# Antibody Fv mutations against a helix-turn-helix transcriptional regulator

Target, a helix-turn-helix transcriptional regulator from Gammaproteobacteria: MSLNRGRRIRKAMGQRHINKHYALAAAMGVSESAVSRWCQGGPMTLANVITLCEYLDVSADWLLLGRGGMEQHRQPTPWPAELPFPDLCDRARAHLMRVLQDPASGY

Starting Fv, numbered sequentially along each chain: VH: EVQLVESGGGLVQPDGSLRLSCAVSGYSITGIYIWNWIRQAPGKGLEWVASVNFRGNTFYNPSVKGRITISRDDSKNTFYLQMNSLRAEDTAVYYCARSPFHIIKNGLDVWGQGTLVTVSS VL: DIQLTQSPSSLSASVGDRVTITCRASQSIDPSFGNTLNWYQQKPGKAPKLLIYAADSLQSGVPSRFSGSGSGTDFTLTISSLQPEDFATYYCQQGSPLSYTFGQGTKVEIK

Predicted complex (target, then binder):
């Protein structure tokens, strides 16, 4: 069904150096045929998508939709907690100015 | 915070049986983790005994296979170690521990305090 | 079936010393099967505590004086400046989705 999703699954497995469908199947507690089906774009349960992304340490957004990088989830969302200190100060100031100038904010 | 607490240890006769429990709090046992039993004989190193994952698949050290069964009860947020045909070499402190289901980050990151099993001779 | 051998089996050191412990695997620790090398600290009468996962990644809450390195068959745990609370037994461990193996341990004692 989704050839692009199947292709990204194969790329993720290759990036993690998984050469045998059996190895992934055993880790996930699924049949080898299920892994082969996923790699060809076949159907997956949501539970299997989630556990595949968790195990392979890949972004679900990338795996399902092709958005962003394979490992985008490893990087914390910038703002406010995750920016480098100088950038955080600049972004905090800009955010505060936006809030103070927004009539809906109630300041 | 996640806590694991073992119970059910004690003195048992050779060829006897014992069931250990690991009660999990602060996190659901149904999460995407692997739940483990690790034992340590007096004065010895650590030895993995058995694991059960979030799907209920079980894995065993070959040294205990056939005598030991790991199981879980999601409604009690607890997993178990059933030990049968006990021998002197099964005398150890038994720890429960969890590890993430993750190709890289798979260390045993939370441990219980341990429960002592003594198999009298 | 991977066997792990630690060196040395024991050592004596003073506070402030740099301590290095090695772990050798009988086969390469291959990340493609989810096999990683982890390090634990254990004090007498207490459960082990995870220090390092995936050879070189520091577990949350572990002091930065602990570090890990290595790949393949040879791995190292380093304590850059030994503190009084670091006198303990240290274990390496190979983890995988299917099975686990521990090294025999290295005891670090006060000189």
């Amino acid at each position: 069904m989704s050839l692009n999703r199947g292709r990204r699954i194969r790329k993720a497995m290759g990036q993690r150096h998984i050469n045998k469908h059996y190895a992934l199947a055993a880790a996930m507690g699924v049949s080898e045929s299920a892994v082969s089906r996923w790699c060809q774009g076949g159907p997956m349960t949501l539970a299997n998508v989630i556990t595949l992304c968790e195990y392979l340490d890949v972004s679900a957004d990338w795996l399902l939709l092709g958005r962003g990088g394979m490992e985008q989830h490893r990087q914390p969302t910038p703002w406010p907690a995750e920016l480098p200190f100088p950038d955080l100060c600049d972004r905090a100031r800009a955010h505060l100015m936006r809030v103070l100038q927004d009539p809906a904010s109630g300041y | 915070e996640v806590q694991l607490v073992e119970s059910g240890g004690g003195l048992v006769q050779p060829d006897g049986s014992l069931r250990l429990s690991c009660a999990v709090s602060g996190y659901s046992i149904t999460g995407i983790y692997i739940w483990n039993w690790i034992r340590q004989a007096p004065g010895k190193g650590l030895e993995w005994v058995a694991s059960v994952n979030f799907r209920g698949n079980t894995f065993y050290n070959p040294s205990v296979k056939g005598r030991i069964t790991i199981s879980r009860d999601d409604s009690k947020n607890t997993f178990y170690l059933q030990m049968n045909s006990l021998r002197a070499e099964d005398t150890a402190v038994y720890y429960c521990a969890r590890s993430p289901f993750h190709i890289i980050k798979n260390g045993l990151d939370v441990w219980g305090q341990g429960t002592l099993v003594t198999v009298s001779s | 079936d991977i066997q792990l051998t630690q060196s040395p089996s024991s050592l004596s050191a003073s506070v402030g010393d740099r301590v290095t412990i090695t772990c050798r695997a009988s086969q390469s620790i291959d990340p493609s099967f989810g096999n990683t090398l982890n390090w634990y600290q254990q004090k007498p009468g207490k459960a082990p505590k995870l220090l390092i996962y995936a050879a070189d990644s520091l577990q949350s809450g572990v002091p930065s004086r602990f570090s890990g390195s290595g790949s393949g068959t040879d791995f190292t745990l380093t304590i850059s400046s030994l503190q009084p609370e670091d006198f303990a037994t240290y274990y390496c461990q190979q983890g995988s989705p299917l099975s686990y193996t521990f090294g025999q341990g290295t005891k670090v004692e006060i000189k």

The structures and binding outcomes described here are computed predictions, not measurements.

(1) The first candidate carries heavy-chain Ile103Leu, in CDR-H3. Ile103 lies against target Arg16, Ile18, Tyr55 and Leu56, and its backbone hydrogen-bonds to that of Tyr55. The mutation is predicted to be neutral, and the starting Fv remains the working design. Leucine keeps the backbone bond and all the packing except that with Leu56, suggesting that this largely nonpolar site accepts either branching pattern.

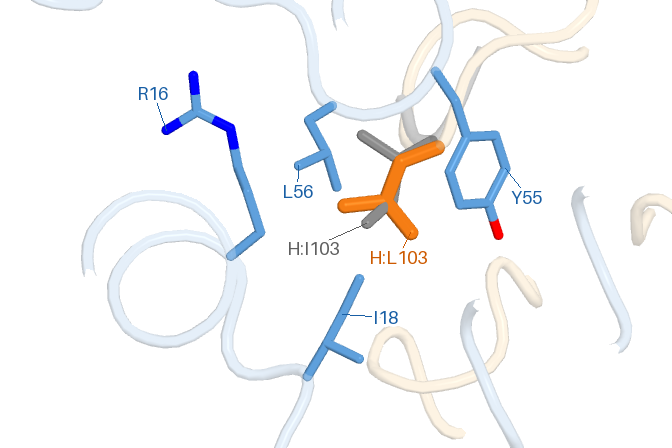
Heavy-chain Ile103Leu beside target Arg16, Ile18, Tyr55 and Leu56, with the old side chain gray, the new one orange and target residues blue. Each close-up shows one of several predicted models, with close polar atoms joined by dashes; the text follows the consensus of the predictions, so the two can differ.

(2) Light-chain Ser32Arg alters a CDR-L1 residue that only grazes target Arg16, His17 and Ile18. By the model, this candidate is less likely to bind, and it is dropped. No reliable pose emerges, so new contacts cannot be assigned. The site may have little room for a long side chain, and a positive charge near Arg16 could add repulsion.

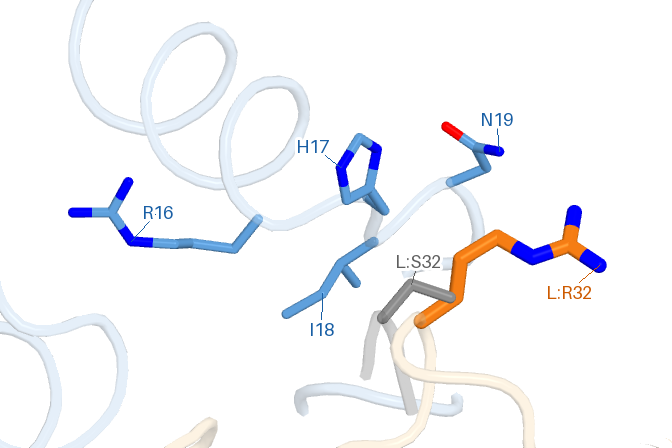
Light-chain Ser32Arg with target Arg16, His17, Ile18 and Asn19.

(3) Heavy-chain Asn53Asp introduces a negative charge in CDR-H2, at a position with no persistent target contact. Predicted affinity is higher, and this candidate becomes the working design. Asp53 also stays clear of the target. Elsewhere, heavy-chain Arg55 loses its hydrogen bond to target Asn48, heavy-chain Phe101 leaves target Met28, and light-chain Pro97 leaves target Ala27. These contacts do not explain the gain, which may arise indirectly from loop shape or charge.

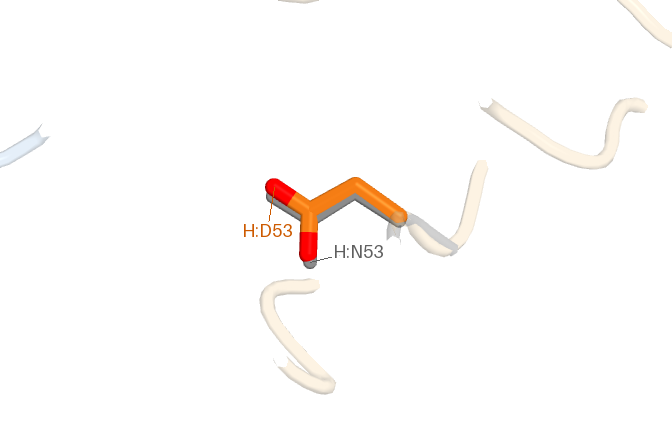
Heavy-chain Asn53Asp in superimposed designs, with no target residue near enough to draw.

(4) This candidate combines heavy-chain Arg55Trp and Ile104Asp with light-chain Phe33Arg. Arg55, in CDR-H2, hydrogen-bonds to the backbone of target Ala27 and Met28. Ile104, in CDR-H3, brushes target Arg16, while Phe33, in CDR-L1, rests on target Tyr22 and Ala23. The result is a large predicted loss, and the working design stands. The complex cannot be modelled with confidence. Tryptophan probably cannot reproduce arginine's bonds to backbone carbonyls, and the other mutations put charges in place of nonpolar groups, but their separate effects are unknown.

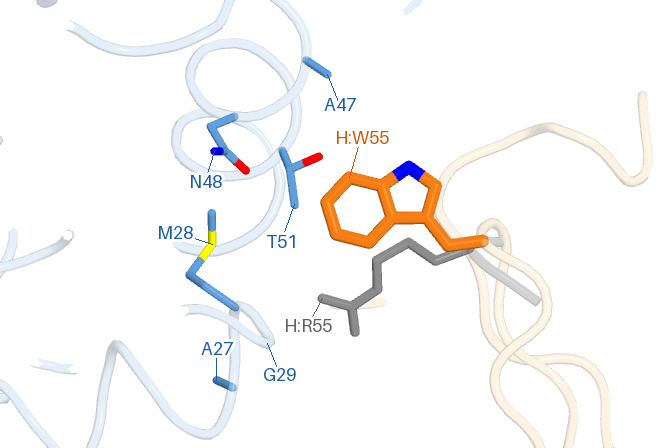
Heavy-chain Arg55Trp, overlaid on the working design's pose, with target Ala27, Met28, Gly29, Ala47, Asn48 and Thr51.

(5) Heavy-chain Leu108Phe enlarges a CDR-H3 residue that has no regular contact with the target. Predicted affinity is essentially unchanged, and the mutation is not adopted. Phe108 likewise stays off the target, so exchanging one hydrophobic group for another here seems to matter little.

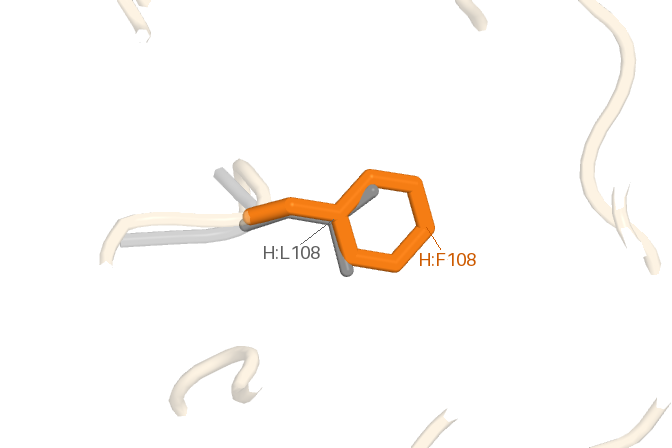
Heavy-chain Leu108Phe, with no target residue within drawing range.

(6) Heavy-chain Ile32Met, Phe101Ile and His102Tyr are introduced together. Ile32, in CDR-H1, touches target Glu54. In CDR-H3, Phe101 sits against target Ala27, Thr51 and Tyr55, and His102 both contacts and hydrogen-bonds to target Asp57. The combination is predicted to be strongly deleterious and is discarded. The model finds no dependable binding arrangement. Isoleucine may cover the Phe101 site poorly, and tyrosine may place its donor group beyond Asp57, although neither is tested alone.

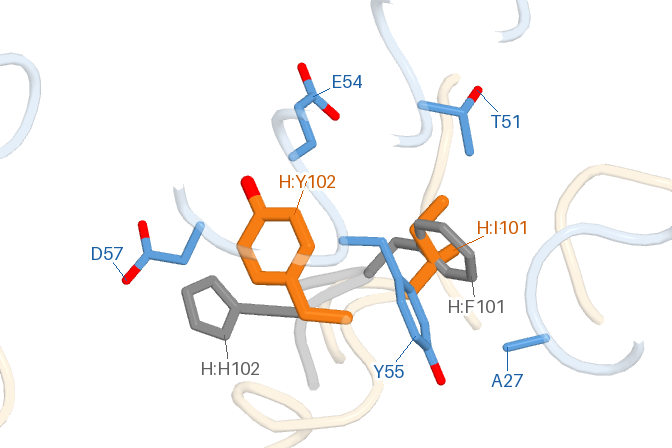
Heavy-chain Phe101Ile and His102Tyr with target Ala27, Thr51, Glu54, Tyr55 and Asp57.

(7) Heavy-chain Phe101Met and His102Arg are paired with light-chain Ser32Leu. The heavy-chain mutations replace the ring on target Ala27, Thr51 and Tyr55 and the partner of target Asp57. Ser32 is by now in faint contact with target His17, Ile18 and Ala23. The model rates this candidate far less likely to bind, so none of the mutations is kept. Its pose is uncertain. Arginine could in principle pair with Asp57, but any such benefit appears insufficient in a candidate that also loses a rigid ring and gains bulk in CDR-L1.

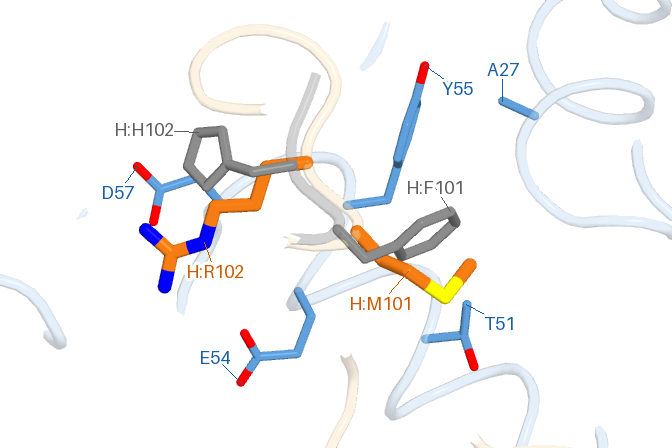
Heavy-chain Phe101Met and His102Arg near target Ala27, Thr51, Glu54, Tyr55 and Asp57.

(8) The mutations here are heavy-chain Phe101Trp and Ile104Leu and light-chain Phe33Tyr. Phe101 contacts target Ala27, Thr51 and Tyr55, Ile104 skims target Arg16, and Phe33 covers target Tyr22 and Ala23. Predicted affinity is much lower, and the working design is retained. Although each mutation is chemically conservative, no credible pose results. Both rings become larger and more polar, so one or both sites may need a close fit as well as aromatic character.

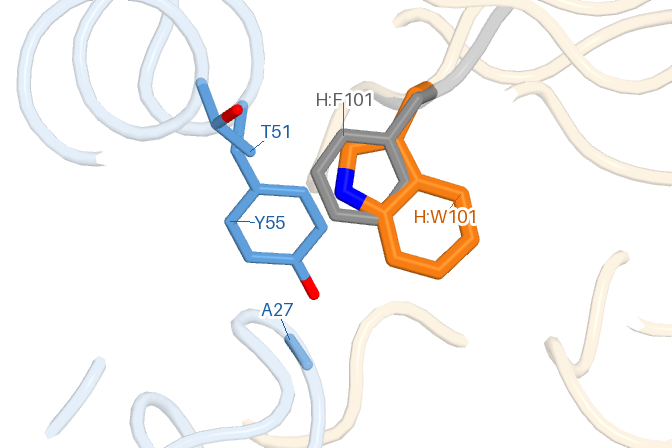
Heavy-chain Phe101Trp with target Ala27, Thr51 and Tyr55.

(9) Heavy-chain Arg55Lys and Ile103Lys accompany light-chain Ser32Ile. Arg55 bonds to the target backbone at Ala27 and Met28, Ile103 nestles among target Arg16, Ile18 and Tyr55, and Ser32 lies at the edge of target His17, Ile18 and Ala23. A large predicted loss follows, and the candidate is set aside. Its placement on the target is unresolved. Lysine at 55 keeps the charge but lacks arginine's broad array of donors, while lysine at 103 would bring a positive charge into a nonpolar site beside Arg16. Either could contribute, as could the bulkier Ile32.

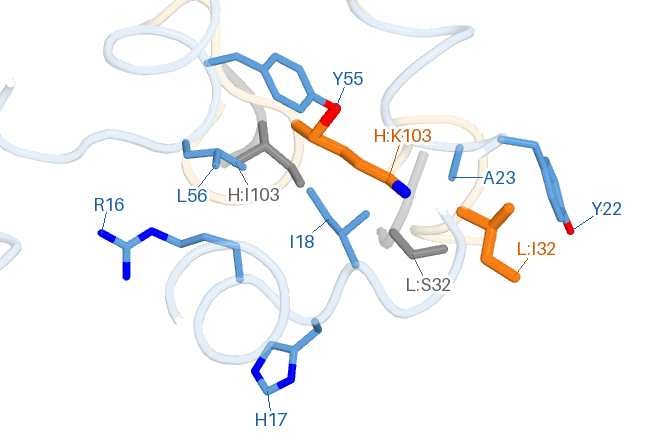
Heavy-chain Ile103Lys and light-chain Ser32Ile with target Arg16, His17, Ile18, Tyr22, Ala23, Tyr55 and Leu56.

(10) This candidate has heavy-chain Phe101Ile and Ile103Phe, plus light-chain Gly34Trp in CDR-L1. All three original residues meet target Tyr55: Phe101 and Ile103 pack against it, and Gly34 approaches it only lightly. By the model, binding is much less likely, and the mutations are not carried forward. No pose is well supported. Moving the ring from 101 to 103 and adding tryptophan in place of glycine plausibly disrupts the fit around Tyr55.

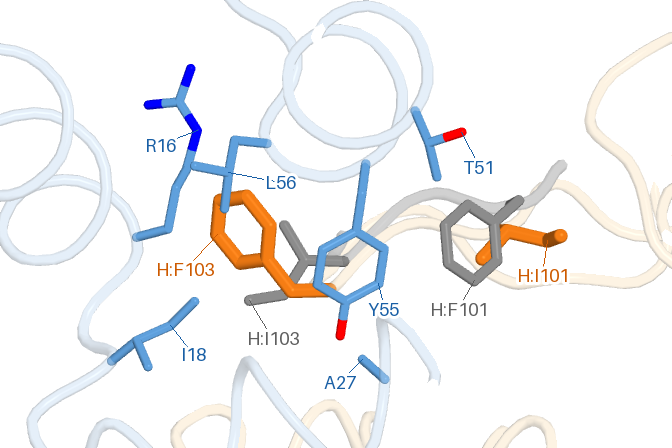
Heavy-chain Ile103Phe and Phe101Ile, overlaid on the working design's pose, with target Arg16, Ile18, Ala27, Thr51, Tyr55 and Leu56.

(11) Heavy-chain Phe101Leu is combined with light-chain Ser32Asp and Phe33Thr. These remove the rings that face target Ala27, Thr51 and Tyr55 and target Tyr22 and Ala23, and add a charge where serine grazes target His17, Ile18 and Ala23. The set is predicted to be highly deleterious, leaving the working design in place. The model does not settle on a complex. Shrinking both aromatic residues probably removes much nonpolar contact, and the effect of the aspartate cannot be separated from this.

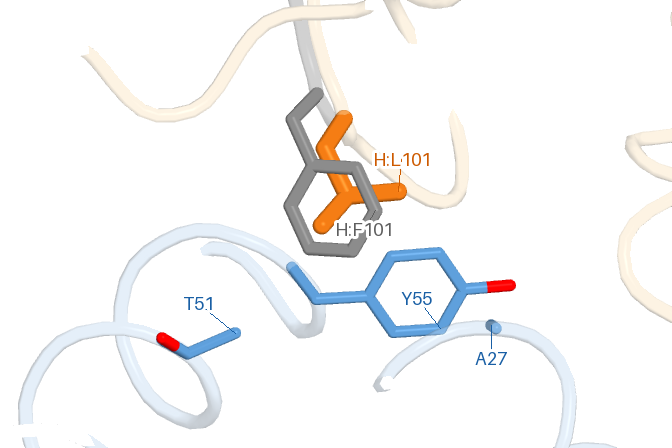
Heavy-chain Phe101Leu with target Ala27, Thr51 and Tyr55.

(12) Heavy-chain Ile104Val shortens a side chain that just reaches target Arg16. There is no clear predicted gain or loss, and isoleucine is retained. Valine makes no lasting target contact, which suggests that the original light touch contributes little.

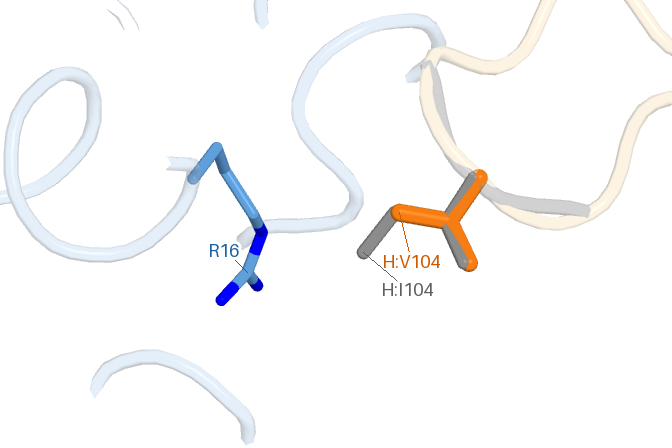
Heavy-chain Ile104Val with target Arg16.

(13) Heavy-chain Phe101Leu and His102Asn are tested with light-chain Phe33His. The original residues contact target Ala27, Thr51 and Tyr55 (Phe101), Asp57 (His102), and Tyr22 and Ala23 (Phe33). Predicted affinity is lower, and the candidate is not kept. Leu101 reaches only Tyr55, and His33 hardly meets Tyr22 and Ala23. Asn102 stays against Asp57 but hydrogen-bonds to the backbone of target Glu54 instead. New packing appears between heavy-chain Ile32 and target Thr51, heavy-chain Ile104 and target Arg16, and light-chain Ser32 and target His17. The reduced coverage at the two phenylalanine sites probably outweighs these additions.

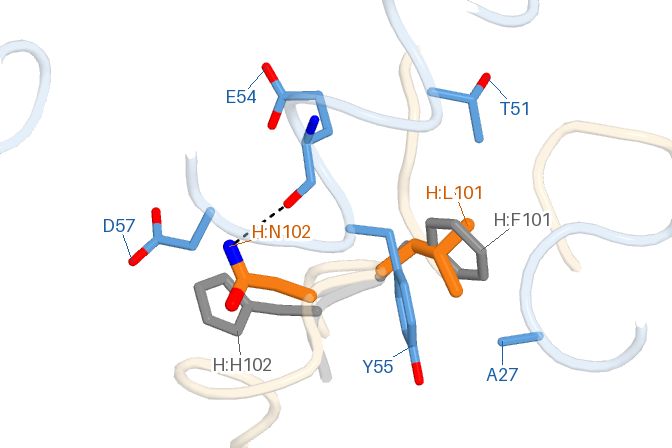
Heavy-chain Phe101Leu and His102Asn with target Ala27, Thr51, Glu54, Tyr55 and Asp57.

(14) Heavy-chain His102Arg is joined by light-chain Ser32Asn and Gly34Val. His102 hydrogen-bonds to target Asp57, while Ser32 and Gly34 make marginal contacts, with target His17, Ile18 and Ala23 and with target Tyr55, respectively. The outcome is a predicted loss, so the working design is unchanged. The pose shifts, and Arg102 lies against Asp57 without a hydrogen bond. Asn32 bonds to the backbone of target Asn19, Val34 has no steady contact, and light-chain Phe33 loses target Tyr22. The larger side chains may displace the Fv, at a cost that the new bond does not repay.

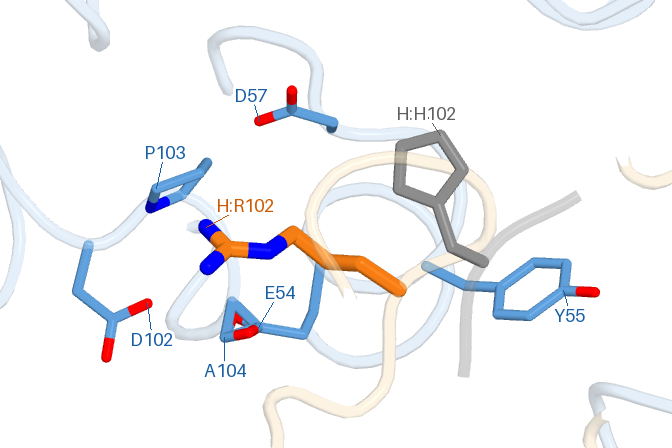
Heavy-chain His102Arg with target Glu54, Tyr55, Asp57, Asp102, Pro103 and Ala104.

(15) Light-chain Phe33Tyr, on its own, adds a hydroxyl to the ring resting on target Tyr22 and Ala23. The mutation is predicted to be deleterious, and phenylalanine stays. Tyr33 preserves both packing contacts and adds a hydrogen bond to Tyr22, so the contacts do not account for the loss. One possibility is that taking the hydroxyl out of water costs more than its bond returns.

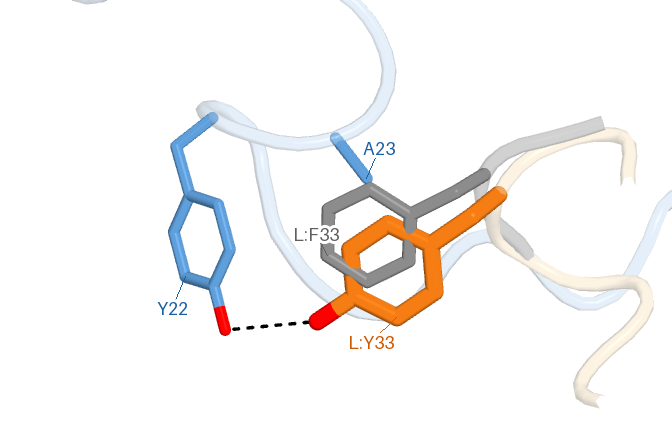
Light-chain Phe33Tyr with target Tyr22 and Ala23.

(16) Heavy-chain His102Asn and Leu108Phe are combined with light-chain Asp56Ser, in CDR-L2. His102 contacts and hydrogen-bonds to target Asp57, whereas Leu108 and Asp56 have no steady target contacts. The result is a large predicted gain, and this candidate becomes the working design. Asn102 hydrogen-bonds to both Asp57 and the backbone of target Glu54, while Phe108 and Ser56 remain off the target. Heavy-chain Ile104 now packs against target Arg16, and heavy-chain Lys105 comes near the like-charged target Arg74. The compact amide bridging two partners is a plausible contributor, but His102Asn also appears in candidate 13, without the Asp57 bond, and is never tested alone. Leu108Phe is predicted to be neutral by itself, and an indirect effect of Asp56Ser remains possible.

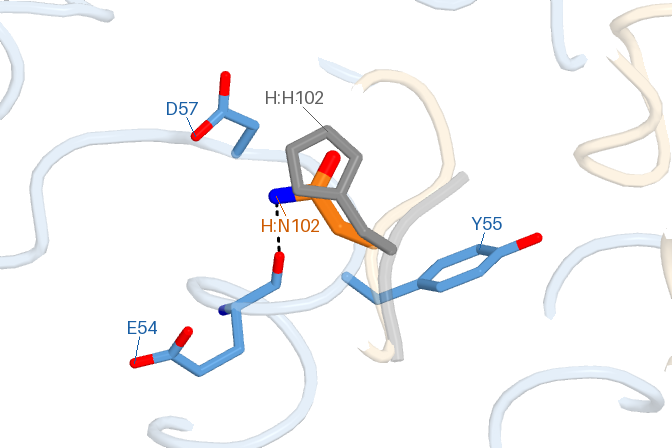
Heavy-chain His102Asn with target Glu54, Tyr55 and Asp57.

Candidate 16 is the best design overall, carrying heavy-chain Asn53Asp, His102Asn and Leu108Phe and light-chain Asp56Ser. Its interface is modelled with confidence, and its predicted affinity is much higher than that of the starting Fv.

Final Fv: VH: EVQLVESGGGLVQPDGSLRLSCAVSGYSITGIYIWNWIRQAPGKGLEWVASVDFRGNTFYNPSVKGRITISRDDSKNTFYLQMNSLRAEDTAVYYCARSPFNIIKNGFDVWGQGTLVTVSS VL: DIQLTQSPSSLSASVGDRVTITCRASQSIDPSFGNTLNWYQQKPGKAPKLLIYAASSLQSGVPSRFSGSGSGTDFTLTISSLQPEDFATYYCQQGSPLSYTFGQGTKVEIK

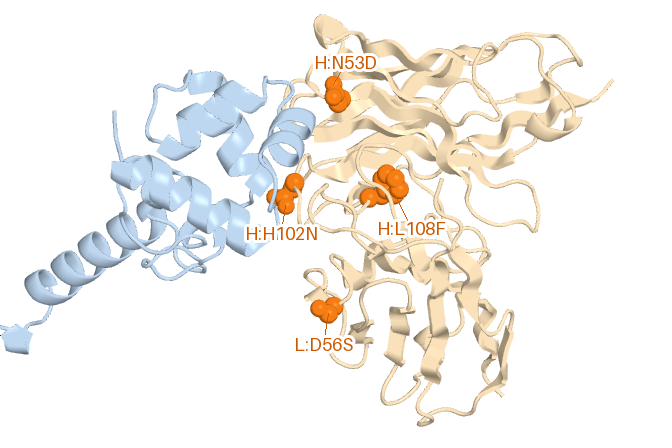
The final complex, with the target pale blue, the Fv pale orange and side chains that differ from the start as orange spheres.

The predictions favor a binder that fits closely around target Tyr55. Heavy-chain 101 appears to need phenylalanine, spanning target Ala27, Thr51 and Tyr55, although its replacements all come with other mutations. Heavy-chain 103 suits isoleucine or leucine against target Arg16 and Ile18, with a backbone bond to Tyr55. At heavy-chain 102, the favored design has a compact amide that reaches both target Asp57 and the Glu54 backbone.

Around this core, the predictions favor keeping heavy-chain Arg55 for the target backbone at Ala27 and Met28, and light-chain Phe33 for target Tyr22 and Ala23. Heavy-chain Ile32 on target Ile50 and Glu54, heavy-chain Phe54 on target Thr51 and light-chain Pro31 on target His17 supply further packing. Aspartate is preferred to asparagine at heavy-chain 53 despite making no contact, while heavy-chain 104 and 108 tolerate the modest hydrophobic changes tested alone.

The predictions disfavor arginine at light-chain 32 and tyrosine at light-chain 33. On the weaker evidence of combined mutations, they also disfavor bulk at light-chain 32 and 34, long or large side chains at heavy-chain 102, and lysine or phenylalanine at heavy-chain 103.